# Mutating a minibinder against a bacterial thioesterase-like protein

The target was a bacterial fluoroacetyl-CoA-specific thioesterase-like domain-containing protein.

Target sequence: MIPGLIGESEMVVKEEDLVSHLGEFDIGVLTTPRLVQLFEEAALQAIRAYIPSGQLTLGVLVKIKHLSPTPLGMKVTAHALLKEIDKNRLFFVVDAYDEVEKVAEGEHERILVPKERFLQKVEKKRTR

Starting binder: MSPMEQAREIFNNFLEFVKKWKKIRGGKGQYKKDKRRWFEIIMKQQAKNLSPEERKILEKEVERRFEEVLAQ

Co-folded model of the target and the binder:
Amino acid sequence: MIPGLIGESEMVVKEEDLVSHLGEFDIGVLTTPRLVQLFEEAALQAIRAYIPSGQLTLGVLVKIKHLSPTPLGMKVTAHALLKEIDKNRLFFVVDAYDEVEKVAEGEHERILVPKERFLQKVEKKRTR
Amino acid sequence: MSPMEQAREIFNNFLEFVKKWKKIRGGKGQYKKDKRRWFEIIMKQQAKNLSPEERKILEKEVERRFEEVLAQ
Repeated sequence: MIPGLIGESEMVVKEEDLVSHLGEFDIGVLTTPRLVQLFEEAALQAIRAYIPSGQLTLGVLVKIKHLSPTPLGMKVTAHALLKEIDKNRLFFVVDAYDEVEKVAEGEHERILVPKERFLQKVEKKRTR
Repeated sequence: MSPMEQAREIFNNFLEFVKKWKKIRGGKGQYKKDKRRWFEIIMKQQAKNLSPEERKILEKEVERRFEEVLAQ
């Protein structure tokens, strides 16, 4: 795993991805939370083949500006560049475009952790 | 793989990415400006492992190739 990896994720905006506005059907646009998910998918795609055996990756931070609305049925493509690795921390820059223009940009941070150690931590919470 | 060879491979992949998406996104200056920023991020990271002379050679080589990709 080295800096410079680029990942991609793509979606078509569906009804479950829309901002609700009191039952009005005139305006339906992609939610920011769904776009955040798209960025995590792009970052994962960039690195998933390089994750060491016995480790997993977790999102730590997503910091984005949602710059433009995307309507129902339109395609959105996100890209993530792994710009830096510091120990087990992975830093990305991200952007997204719909069929018309740029719709978002930002930064994303992930960590790599031992799988067993993480699962043990979760299990301890389940039992207390 | 040497630091210079690694840097060249990373820039090859980046330039292919820019070339692929320029056809769809690059009709306006915003895409070129955004990918210039990504180019600089990659350069800063790769330069950390290079001598001053290697850095100068790499910068000249990949800057020329980037401008060629953007001009197409």

Every statement about binding rests on a predicted interface, with structures and outcomes alike computed rather than measured.

## 1. K19R and Q46H

The binder mutations K19R and Q46H were predicted to strengthen binding, and both were carried forward. On helix 2, Q46 had only grazed target P3, whereas histidine hydrogen-bonded to that loop residue's backbone. Position 19, on helix 1, had no lasting contact before or after, so the new bond was the likelier cause, though it was not tested alone.

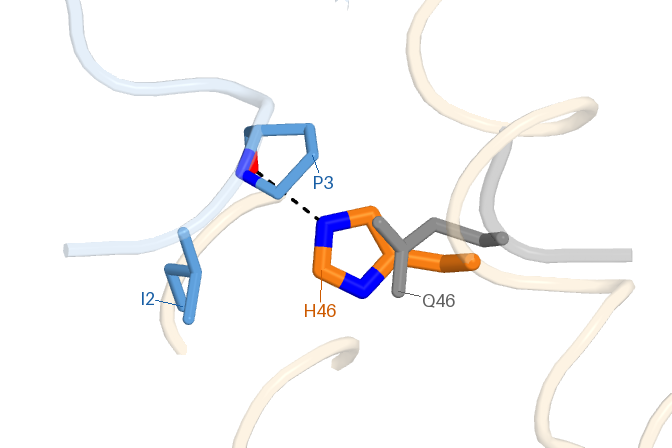
Q46H beside target I2 and P3, with the old side chain gray, the new one orange and target residues blue. Throughout, dashed lines are the polar contacts of just the one model drawn; the discussion ignores those that don't recur across predictions.

## 2. W21H and Y31A

Against the best design so far, W21H with Y31A weakened predicted binding. On helix 1, W21 had lain against target T77 and H79, hydrogen-bonding to the latter. Histidine kept the H79 contacts and bonded to target E8, but lost T77. On helix 2, A31 still touched target Y97, while binder K35 lost its salt bridge to target D95. The smaller side chains probably covered these strands less well.

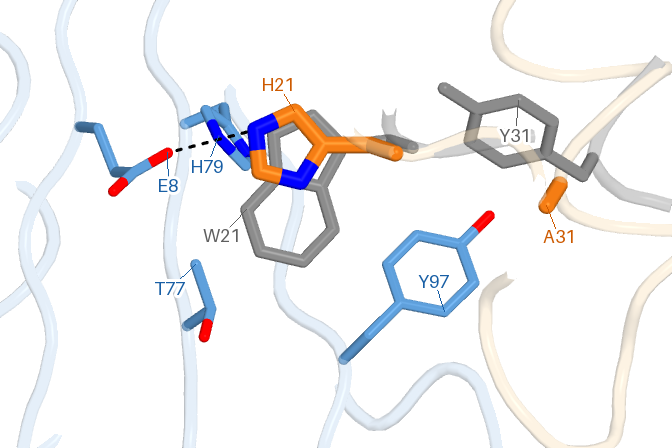
W21H and Y31A with target E8, T77, H79 and Y97.

## 3. F14M and W38K

Combining F14M and W38K was predicted to weaken binding greatly. F14 had only brushed target I6, but W38, on helix 2, had rested on target H79, L81, V93 and D95. Lysine would plausibly be a poor substitute for a broad ring on that partly hydrophobic patch, but the mutant could not be placed reliably, leaving its contacts unknown.

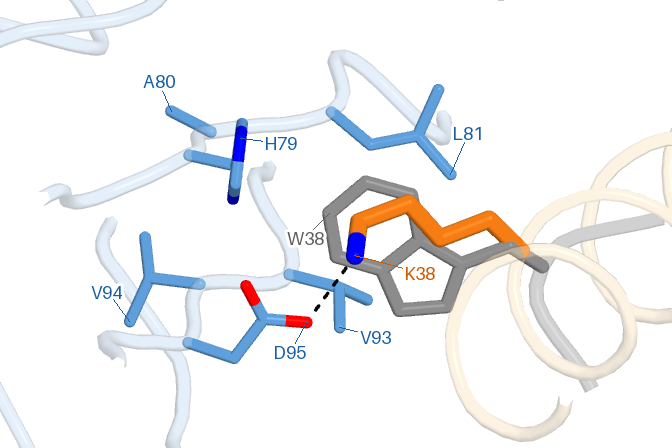
W38K with target H79, A80, L81, V93, V94 and D95.

## 4. Q6Y and K20R

Predicted binding fell sharply with Q6Y and K20R, both on helix 1. Two glancing contacts became firmer: tyrosine packed against target I2, and arginine formed a salt bridge with target E8. Other contacts appeared at target V100 and K102, while binder I41 lost target V93. With so much gained, the contacts did not readily explain the decline.

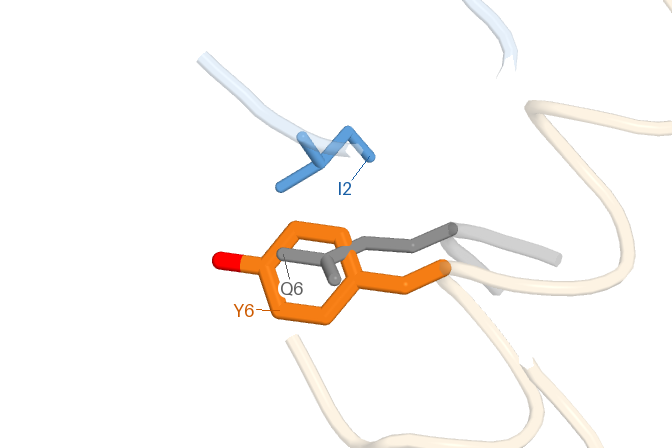
Q6Y beside target I2.

## 5. R37K and Q45L

The helix 2 mutations R37K and Q45L were predicted to weaken binding substantially. Neither residue at 37 held a steady contact. Leucine at 45 kept target P3 but traded E84 for K83, and binder I41 again left target V93, despite gains elsewhere. A purely hydrophobic side chain may have suited these charged strand residues less well than glutamine.

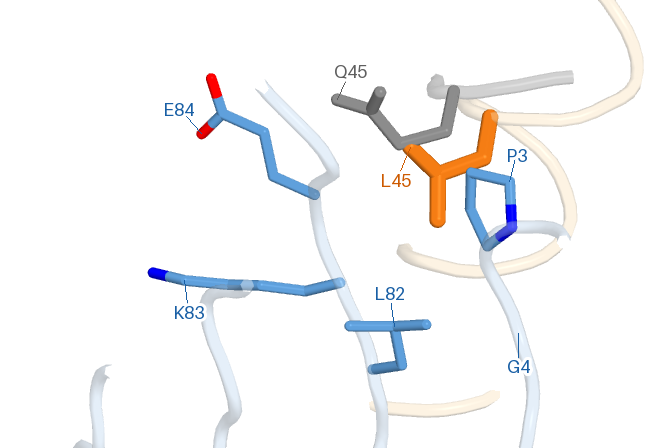
Q45L with target P3, G4, L82, K83 and E84.

## 6. Q6A and R25D

Q6A with R25D left predicted binding about the same, and neither was kept. Alanine grazed target I2 as glutamine had. Aspartate, late in helix 1, preserved arginine's packing against target Y97, and binder W21 gained contact with target E8. This suggested that a positive charge at 25 was dispensable.

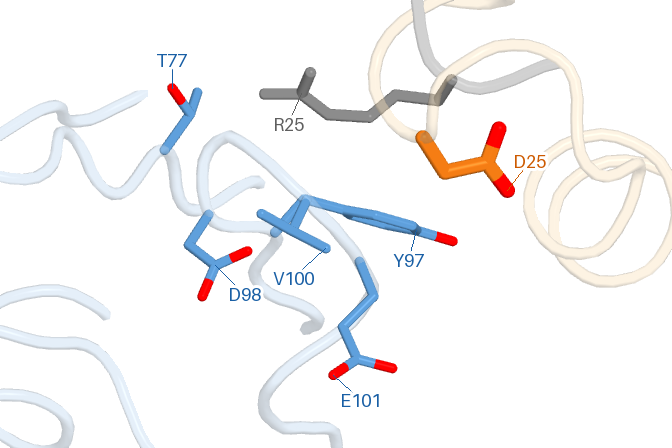
R25D with target T77, Y97, D98, V100 and E101.

## 7. K20R and Y31I

The mutant carrying K20R and Y31I was predicted to bind much more weakly. This time R20 merely skimmed target E8, like the original lysine. Isoleucine at 31 lost the contact that tyrosine had made with target Y97. Losing that aromatic pairing could have mattered, although K20R had also been present in mutant 4 and could not be cleared.

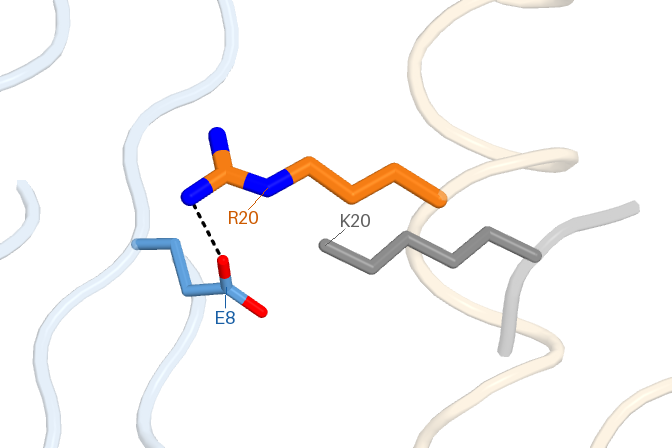
K20R beside target E8.

## 8. F17T and Q45D

Together, F17T and Q45D greatly weakened modelled binding. On helix 1, F17 had spanned target I6 and H79, but threonine reached only I6. Aspartate at 45 kept target P3 and lost E84, perhaps through its shorter reach and charge repulsion. Binder I41 also slipped off target V93, so both helices gave up packing.

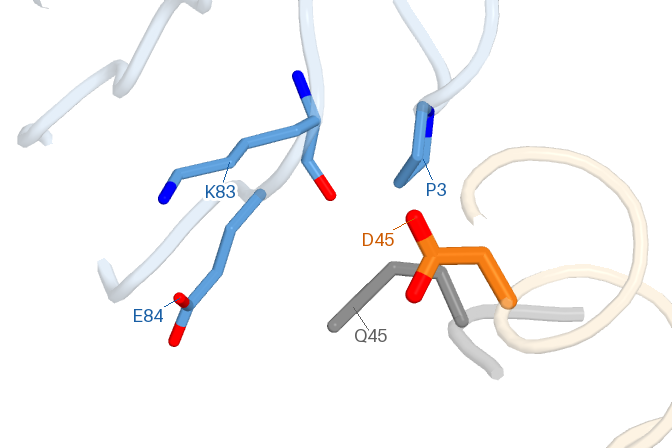
Q45D with target P3, K83 and E84.

## 9. W21K and R25Q

W21K and R25Q were predicted to weaken binding. Lysine made a salt bridge with target E8 but gave up tryptophan's hold on T77 and H79. Glutamine left target Y97 and only brushed V100. The new charge pair apparently could not make up for the lost packing.

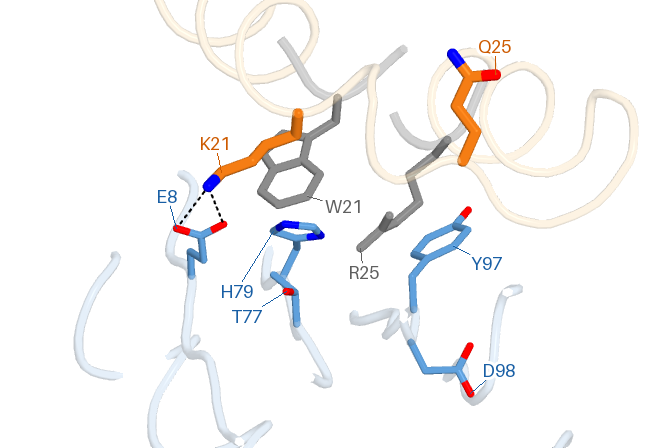
W21K and R25Q with target E8, T77, H79, Y97 and D98.

## 10. F14W and R37A

With F14W and R37A, predicted binding dropped steeply. Tryptophan, on helix 1, packed more fully against target I6 than phenylalanine had, and position 37 remained without a stable partner. These contacts did not account for the loss.

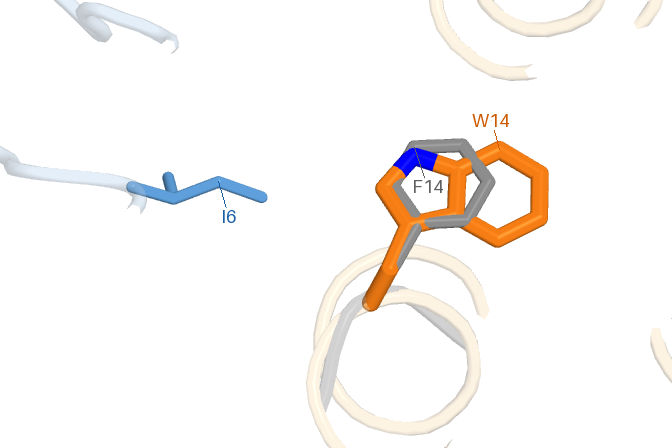
F14W beside target I6.

## 11. R25K and D34N

Pairing R25K with D34N weakened computed binding. Lysine lost target Y97 and just grazed V100. On helix 2, asparagine kept the hydrogen bond to Y97 and removed a negative charge near target D95 and E105, but sacrificed the salt bridge to target K102. Binder W21 also lost its T77 packing and H79 hydrogen bond. These losses seemingly outweighed any relief from repulsion.

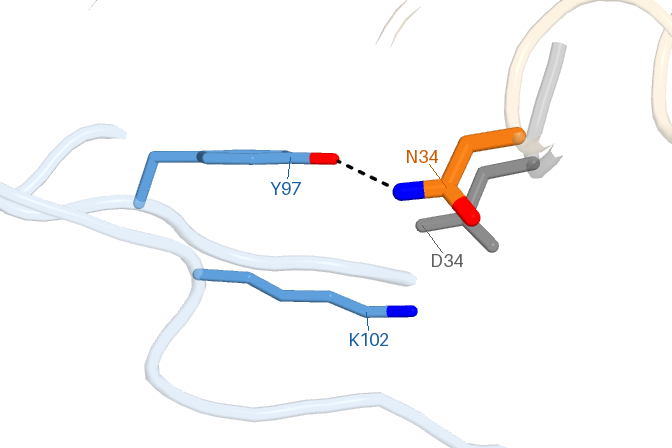
D34N with target Y97 and K102.

## 12. R8Q and R25H

R8Q and R25H, both on helix 1, were predicted to strengthen binding, and this mutant became the best design so far. Position 8 made no steady contact in either form. Histidine retained the packing against target Y97, and binder W21 gained packing against target E8. Mutant 6 had shown the same features without benefit, so the contacts left the improvement unexplained.

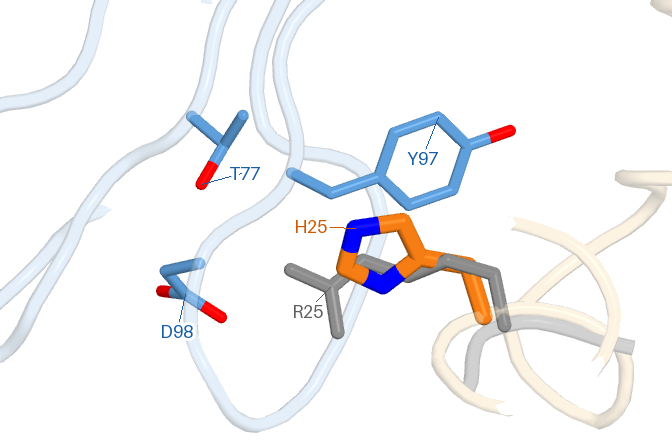
R25H with target T77, Y97 and D98.

## 13. F14V and H25F

Adding F14V and H25F to that design was predicted to weaken binding severely. Valine made only glancing contact with target G4 and I6, while phenylalanine at 25 kept target Y97 and added T77. Elsewhere, binder I41 lost target L81, and binder D34 came close to the like-charged target D95. The cost may therefore have come from a shift along helix 2.

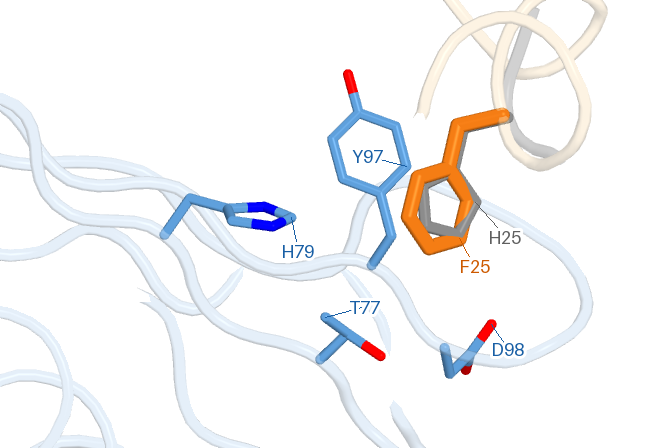
H25F with target T77, H79, Y97 and D98.

## 14. K35L and Q45R

K35L with Q45R produced a large fall in predicted binding. Leucine could not reproduce K35's salt bridge to target D95, and arginine put a long, charged side chain where Q45 had fitted against target P3, K83 and E84. Either could have hurt, but the modelled arrangement was too uncertain to show new contacts.

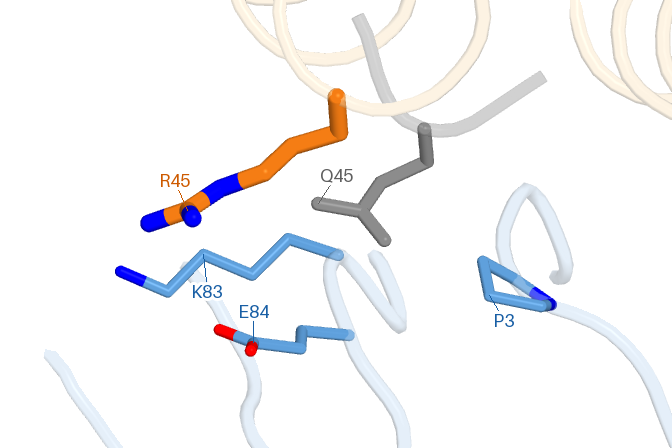
Q45R with target P3, K83 and E84.

## 15. I10Q and F14M

The helix 1 mutations I10Q and F14M were predicted to weaken binding greatly. Glutamine still met target I2 and G4, but brought a polar amide to a nonpolar spot. Methionine packed against target L81, whereas F14 had skimmed I6. Binder I41 lost target L81 and V93, and W21 lost its hydrogen bond to target E8, suggesting a disturbance beyond the mutated sites.

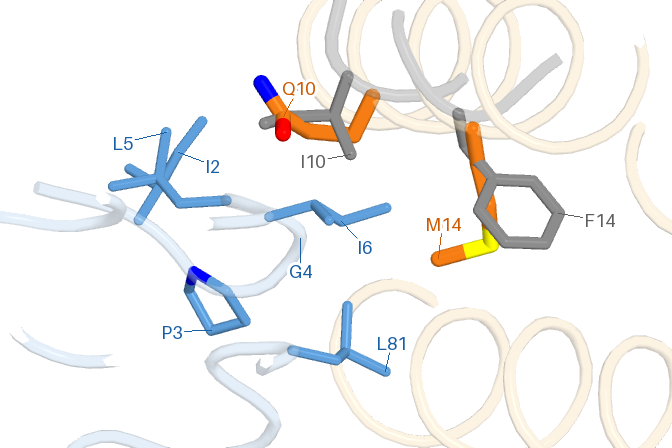
I10Q and F14M with target I2, P3, G4, L5, I6 and L81.

## 16. W21A and H46M

W21A with H46M made predicted binding much weaker. Alanine lost all of tryptophan's contacts with target E8, T77 and H79, and methionine lost the hydrogen bond to the backbone of target P3. Both losses probably mattered, though their shares could not be separated.

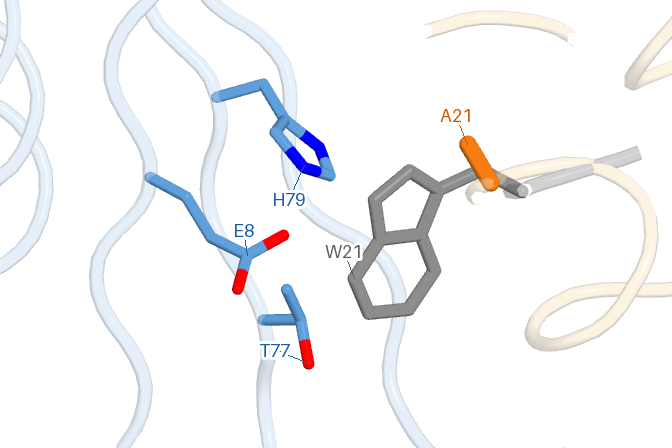
W21A with target E8, T77 and H79.

## The final design and what the target wants

Mutant 12 was the best overall, carrying R8Q, K19R, R25H and Q46H. Its interface was confidently modelled, and it was predicted to bind more strongly than the starting binder.

Final sequence: MSPMEQAQEIFNNFLEFVRKWKKIHGGKGQYKKDKRRWFEIIMKQHAKNLSPEERKILEKEVERRFEEVLAQ

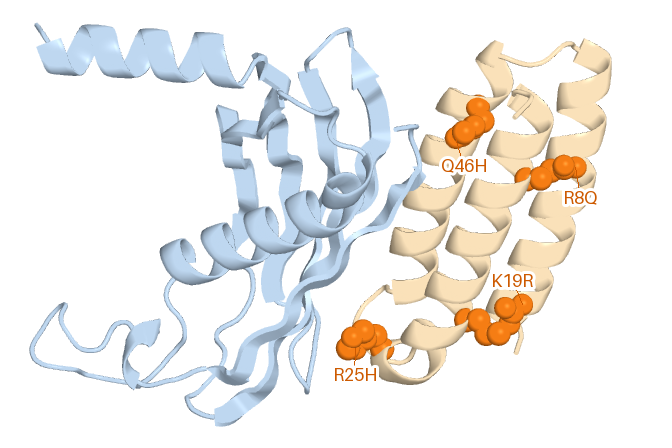
The final complex, with the target pale blue, the binder pale orange and side chains that differ from the start as orange spheres.

The predictions favored broad aromatic and hydrophobic side chains across the target's strands: binder F17 on I6 and H79, W21 on E8, T77 and H79, and W38 and I41 over L81 and V93. Binder Y31 and H25 met target Y97, while I10 covered target I2 and G4.

Around this core, the favored design kept salt bridges from binder D34 to target K102 and from K35 to target D95. It placed a neutral, polar Q45 beside target K83 and E84, and a hydrogen-bond donor, H46, at the backbone of target P3.

The predictions argued against shrinking the aromatics, removing those salt bridges, or making position 45 charged or hydrophobic. Every mutant replacing binder F14 also fared far worse, despite its marginal contact, and extra contacts alone were no guarantee of stronger predicted binding. Because the mutations came in pairs, each single-position preference remains an inference.